A phenylalanine on one of the target's helices stood at the heart of this site, with leucines around it and the chain's N-terminus close by. The target was an OmpR family two-component response regulator from Burkholderiales, possibly a single domain of it, and the binder was a nanobody. All structures here came from modelling, and the effects on binding were predicted from those models, not measured.

Target: MPLTTAEFHLLRALLENANRVLSRNQLMDLTRREGDFVFDRSIDTQISRLRKKLEFDPRRPQMLKTVRGDGYLLTARTVAGTA

Starting nanobody, numbered sequentially along the chain: QVQLVESGGGPVEAGGSLRLSCAASGRTFSIVVVAWFRQAPGKEREFLSVLRWIDGSASIADSVKGRFTMSRDPAKITVYLQMNGLKPEDTAVYYCAALAYSFSSSYGSYRPYSDWGQGTQVTVSS

Predicted structure:
């Protein structure tokens, strides 16, 4: 089951900016770079759809987190060295 | 944890083909997606494709649709990017990246984890 066009562009923006909070406006701007793509649904709806495809439990997201008042974050840390 | 190694890059003539590999190794984990990116000199990194591990389905960027395809071999824990009809504009360093859940002993649970490969150079001559 491939991603929809909207989900693809959203995931691209989040992956390229992993571990950084992106506002809704930033997400829209980043996706427009790919040929003037425009979401047909809100960013919030698209994040919900992505969570259903990516999260172990979409109701308790661990990768695609909401940062209240600021936007969304793809948190996917590499294993941190302890040294 | 997941370790990613890209291979298969190199010089190729315009119109030619290459198959890039991204082999994942390490401890047992739940891979969610594997993605291919590329970055040409002086340009921003471009997202090319993503594959959902559970069903092997792939999504390809419009800029390369019809020329590039993505697939996997679950037995080898490897993804491939098949690149056909190569053009000088495809010259770039190609990276794979994975998102996964990996077991964390300190948390006693599976936690988000990602890694990027080191990149493999593709150079398309005219």
């Amino acid at each position: 089951m491939p991603l929809t066009t909207a989900e693809f562009h959203l995931l691209r923006a989040l992956l390229e900016n992993a571990n950084r909070v992106l506002s809704r406006n930033q997400l829209m701007d980043l996706t427009r770079r790919e040929g003037d793509f425009v979401f047909d649904r809100s960013i919030d709806t698209q994040i919900s759809r992505l969570r259903k495809k990516l999260e172990f439990d979409p109701r308790r997201p661990q990768m695609l987190k909401t940062v209240r008042g600021d936007g969304y974050l793809l948190t996917a840390r590499t294993v941190a060295g302890t040294a | 944890q997941v370790q990613l190694v890209e291979s298969g890059g190199g010089p190729v003539e315009a119109g030619g083909s290459l198959r890039l590999s991204c082999a994942a190794s390490g401890r047992t984990f739940s891979i969610v997606v594997v993605a291919w990116f590329r970055q040409a000199p002086g340009k921003e990194r471009e997202f090319l494709s993503v594959l959902r591990w559970i069903d092997g389905s792939a999504s390809i960027a419009d800029s390369v649709k019809g020329r590039f395809t993505m697939s996997r071999d679950p037995a080898k824990i490897t993804v491939y990017l098949q690149m056909n009809g190569l053009k000088p504009e495809d010259t770039a360093v190609y990276y794979c990246a994975a998102l996964a859940y990996s077991f964390s002993s300190s948390y006693g649970s599976y936690r988000p984890y990602s890694d990027w490969g080191q990149g493999t150079q593709v150079t398309v001559s005219s």

The nanobody's framework and CDR2 covered the phenylalanine, Phe8, and its neighbors, while CDR3 lay against the target's Phe56, Gln62 and Met63. Each variant was compared with its parent, the best design up to that point.

## Variant 1: position 50

Val50 in CDR2, which packed against the target's Leu3, Phe8 and Leu11, was mutated to Phe. Predicted affinity decreased sharply. The model could not place the variant with confidence, perhaps because the ring did not suit the space that valine had filled.

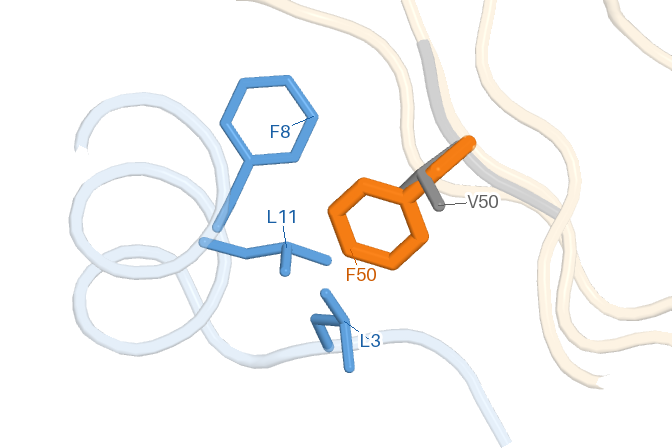
Val50 to Phe, overlaid on the parent's pose near Leu3, Phe8 and Leu11, with the old side chain gray, the new one orange and target residues blue. Each close-up shows one of several predicted models, with close polar atoms joined by dashes; the discussion ignores those that don't recur across predictions.

## Variant 2: positions 50 and 59

Val50 to Phe was paired with Ser59 to Phe. Also in CDR2, Ser59 had hydrogen-bonded to the target's Leu3 backbone and rested on Phe8. The calculation disfavored the pair, though less than Phe50 alone. No reliable pose emerged to explain the difference.

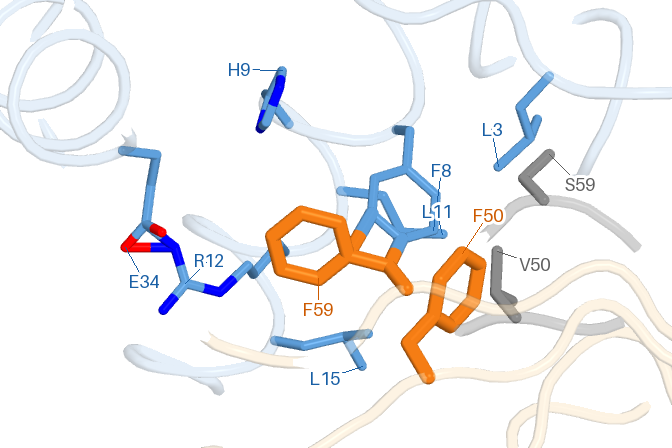
Val50 to Phe and Ser59 to Phe, with target residues including Leu3, Phe8, Leu11 and Leu15.

## Variant 3: position 50

Val50 to Leu added a single carbon to the side chain facing the target's Leu3, Phe8 and Leu11. This was expected to hurt binding. The pose was uncertain, but since leucine is also aliphatic, shape probably mattered as well as hydrophobicity.

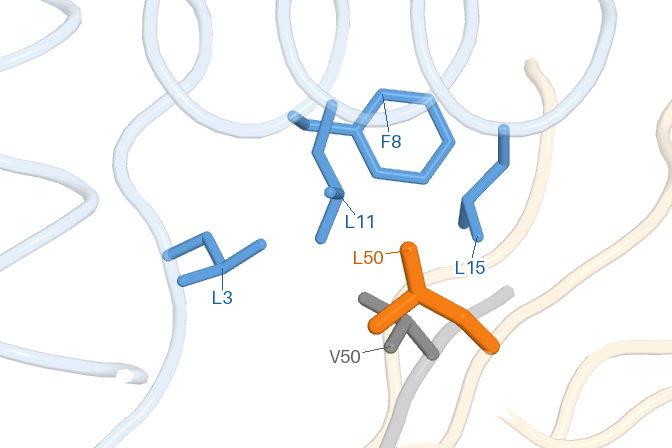
Val50 to Leu beside the target's Leu3, Phe8, Leu11 and Leu15.

## Variant 4: position 50

Val50 to Trp put the largest side chain against the same hydrophobic patch. Predicted affinity fell, and the binding mode was again unresolved. Every larger residue tried here had fared worse than valine, suggesting limited room, although the penalty did not simply grow with size.

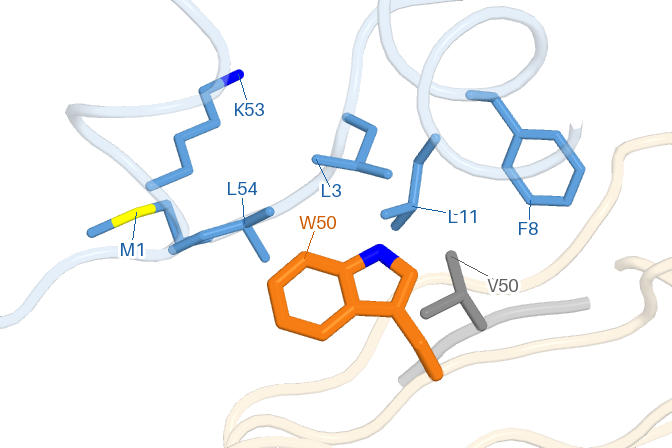
Val50 to Trp, with target residues including Leu3, Phe8, Leu11 and Leu54.

## Variant 5: position 110

Tyr110 in CDR3, which only grazed the target's Gln62, was mutated to Thr. The calculation strongly disfavored this and gave no dependable pose. So light a contact did not explain the loss; the ring may have supported the loop's own conformation.

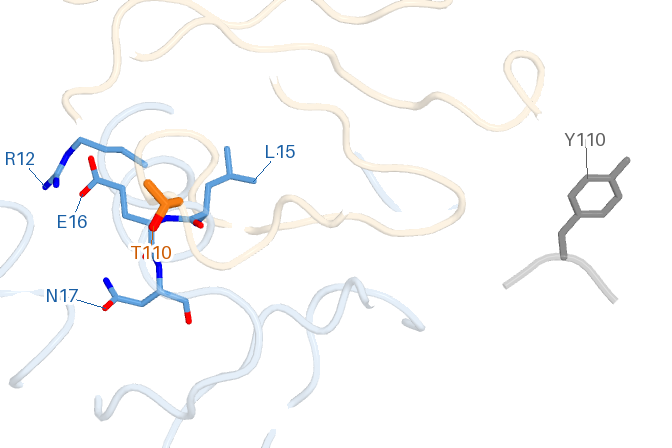
Tyr110 to Thr, overlaid on the parent's pose, with the target's Arg12, Leu15, Glu16 and Asn17.

## Variant 6: position 59

Ser59 to Asp changed the residue that bonded to the target's Leu3 backbone and touched Phe8. It was expected to hurt considerably, and the complex could not be modelled with confidence. A carboxylate would plausibly be costly to bury beside a hydrophobic ring.

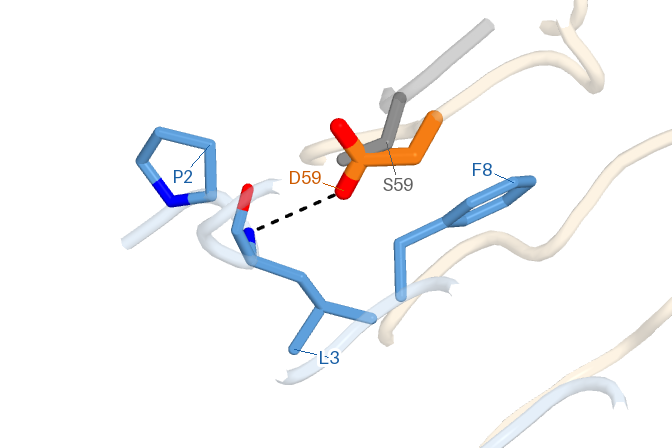
Ser59 to Asp near the target's Pro2, Leu3 and Phe8.

## Variant 7: position 100

Ala100 in CDR3, in marginal contact with the target's Met63, was mutated to Ile. Predicted affinity was essentially unchanged, and the parent was kept. Ile100 brushed the target's Met63, Arg77 and Val79 in a shifted pose. The nanobody's Leu4 and Leu99 gained packing on Val79 and Ala76, respectively, but its Tyr101 lost a hydrogen bond to Glu55 and its Pro112 left Gln62 and Met63. Gains and losses apparently cancelled.

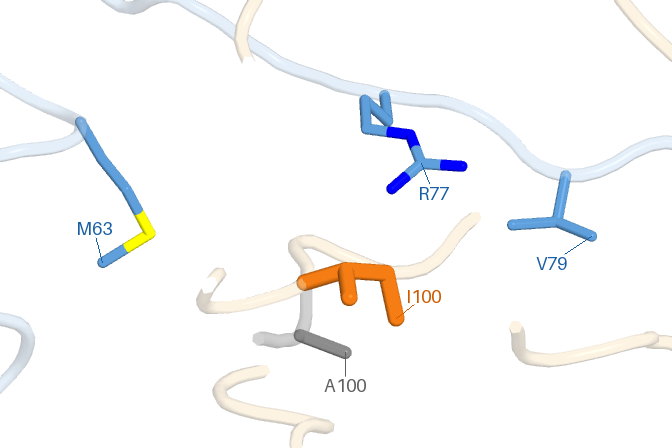
Ala100 to Ile with the target's Met63, Arg77 and Val79.

## Variant 8: position 110

Tyr110 to Ser put a small hydroxyl side chain in place of the ring that skimmed the target's Gln62. Predicted affinity dropped steeply, with no settled pose. As with threonine, a hydroxyl was no substitute, consistent with a structural role for the ring.

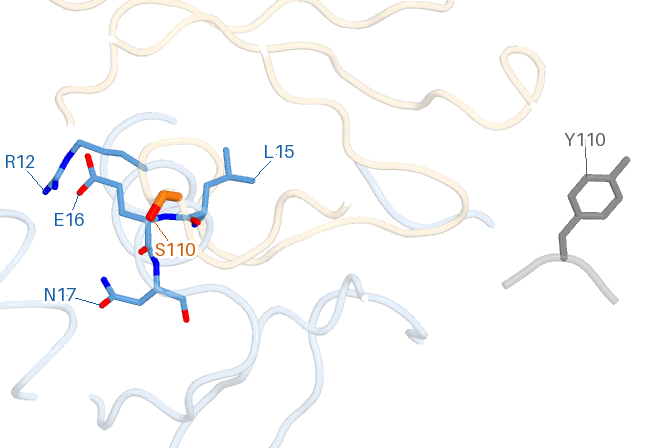
Tyr110 to Ser, overlaid on the parent's pose, with the target's Arg12, Leu15, Glu16 and Asn17.

## Variant 9: positions 100 and 113

Ala100 to Ser was combined with Tyr113 to Ser in CDR3. The old residues had lightly touched the target's Met63 and Arg77, respectively. The calculation disfavored the combination. With an uncertain pose and neither mutation tried alone, the cause remained open.

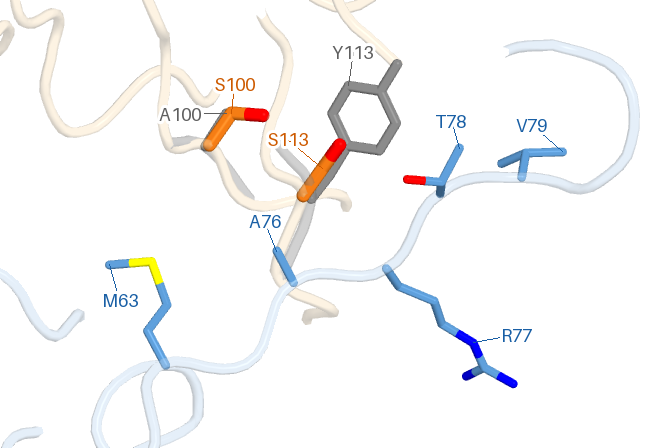
Ala100 to Ser and Tyr113 to Ser, with target residues including Met63, Ala76 and Arg77.

## Variant 10: positions 55 and 57

Asp55 to Asn and Ser57 to Ala were made together in CDR2. Both old residues had hydrogen-bonded to the target's Met1 backbone, and Ser57 also packed on Met1 and Pro2. The pair was expected to weaken binding greatly. No trustworthy pose resulted, but removing a charge and a hydroxyl may have loosened the hold on the N-terminus.

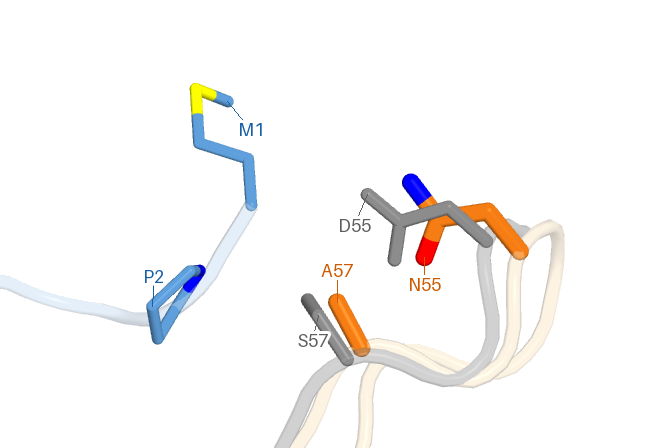
Asp55 to Asn and Ser57 to Ala, overlaid on the parent's pose beside the target's Met1 and Pro2.

## Variant 11: position 100

Ala100 to Tyr enlarged the residue at the edge of the target's Met63. Predicted affinity increased, and this variant became the parent. Tyr100 itself still only grazed Met63, while the nanobody's Arg52 gained a hydrogen bond to the target's Met1 backbone. The benefit may have been indirect, through the seating of the loops, since the tyrosine's own contact did not explain it.

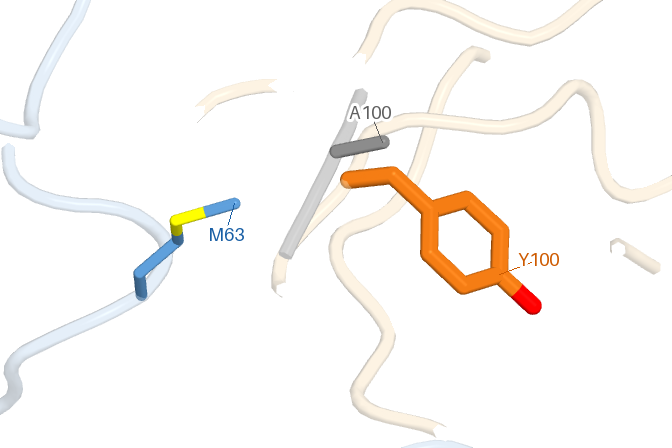
Ala100 to Tyr beside the target's Met63.

## Variant 12: position 55

Asp55, hydrogen-bonded to the target's Met1 backbone, was mutated to Leu. The change was disfavored by the calculation. Leu55 made only glancing contact with Met1. Its side chain could not hydrogen-bond, which likely accounted for the decline.

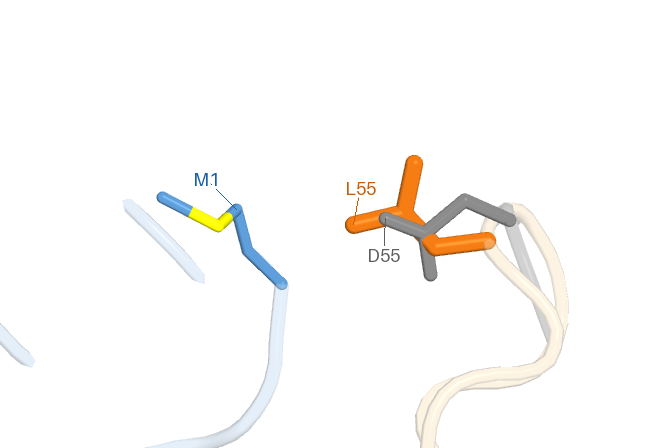
Asp55 to Leu beside the target's Met1.

## Variant 13: positions 104 and 111

Ser104 to Asp and Arg111 to Glu altered CDR3 residues that had no persistent contact with the target. The calculation favored the pair, and both were carried into the new parent. Each acid made light contact with the target's Arg77. A more negative loop probably complemented that positive charge, though neither mutation could be credited separately.

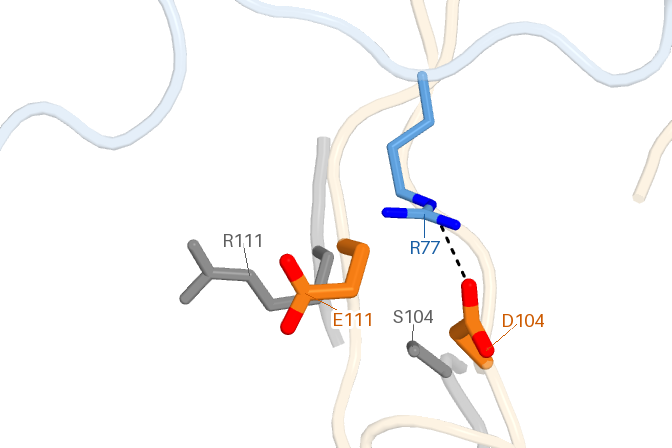
Ser104 to Asp and Arg111 to Glu around the target's Arg77.

## Variant 14: positions 59 and 113

Ser59 to Val was paired with Tyr113 to Glu. Ser59 had bonded to the target's Leu3 backbone and touched Phe8, and Tyr113 by now packed on Arg77. Predicted affinity decreased sharply.

Val59 packed on Leu3 and Phe8 without the hydrogen bond, while Glu113 kept the packing on Arg77 and added a salt bridge. Elsewhere, the nanobody's Tyr107 lost its hydrogen bond and packing with Arg77, and its Ser57 stopped packing on Met1. The salt bridge apparently could not offset these losses, and either mutation might have been responsible for the drop.

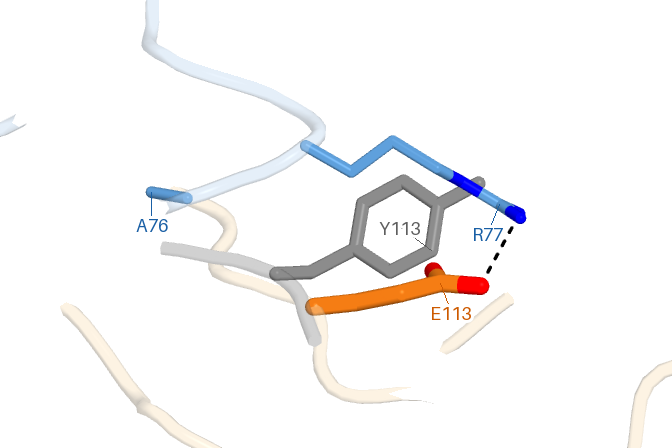
Tyr113 to Glu with the target's Ala76 and Arg77.

## Variant 15: position 114

Ser114 in CDR3, which shared a backbone-to-backbone hydrogen bond with the target's Arg77, was mutated to Leu. This was expected to help, and the variant became the parent. Leu114 kept that bond and packed on the target's Leu15, while the nanobody's Trp116 gained contact with Ala83. Because the bond used only the main chain, the side chain was presumably free to take up hydrophobic packing.

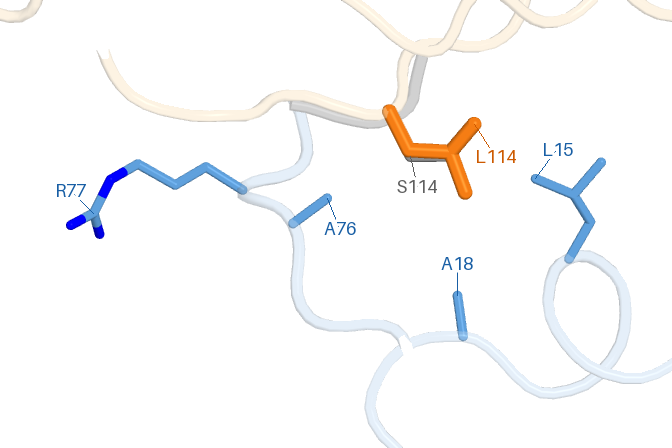
Ser114 to Leu among the target's Leu15, Ala18, Ala76 and Arg77.

## Variant 16: positions 101 and 112

Tyr101 to Trp and Pro112 to Glu were made together in CDR3. Tyr101 had hydrogen-bonded to the target's Glu55 and packed on Phe56, Gln62 and Met63. Pro112 had packed on Met63 and Ala76 and made a backbone bond with Arg77. The calculation strongly disfavored the variant, so the parent stayed. The pose was unresolved; losing either the tyrosine's fit or the proline's rigidity could have unsettled the loop.

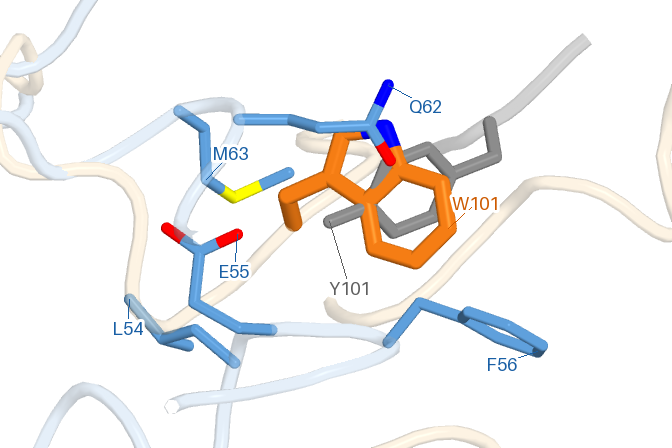
Tyr101 to Trp, overlaid on the parent's pose, with target residues including Glu55, Phe56, Gln62 and Met63.

## The best design and its site

The best design was variant 15, carrying Ala100 to Tyr, Ser104 to Asp, Arg111 to Glu and Ser114 to Leu. Its predicted affinity was far higher than that of the starting nanobody, and its interface was modelled with moderate confidence.

Final nanobody: QVQLVESGGGPVEAGGSLRLSCAASGRTFSIVVVAWFRQAPGKEREFLSVLRWIDGSASIADSVKGRFTMSRDPAKITVYLQMNGLKPEDTAVYYCAALYYSFDSSYGSYEPYLDWGQGTQVTVSS

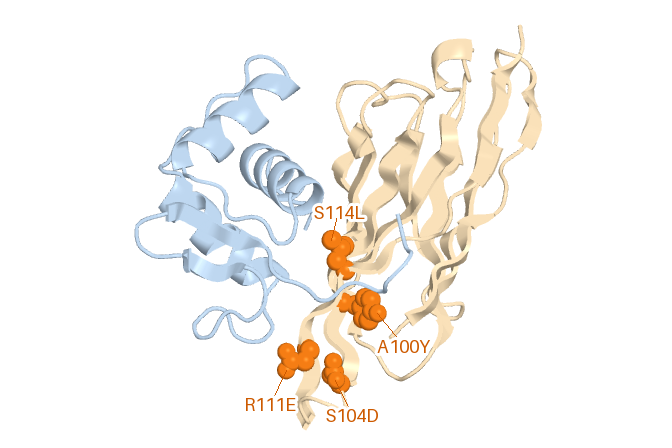
The final complex, with the target pale blue, the nanobody pale orange and the side chains that differ from the start as orange spheres.

Around the target's Phe8 and N-terminus, the predictions favored the original residues. The nanobody's Phe47, Ala61 and compact Val50 covered the ring, while polar Arg52, Asp55, Ser57 and Ser59 hydrogen-bonded to the backbone of Met1 or Leu3.

The predicted gains came from CDR3. In the final model, its Asp104 and Glu111 formed salt bridges with the target's Arg77, Tyr107 and Tyr113 packed against that arginine, and Pro112 and Leu114 bonded to its backbone. The calculation favored that acidic pair, a hydrophobic residue at 114 reaching the target's Leu15, and tyrosine at 100. Tyr101 remained the link to the target's Glu55, Phe56, Gln62 and Met63.

The predictions argued against larger residues at 50, an acid at 59, leucine at 55 and small polar replacements for Tyr110, however slight its contact looked. Less conclusively, since these changed only in pairs, they favored leaving Ser57, Tyr101, Pro112 and Tyr113 alone.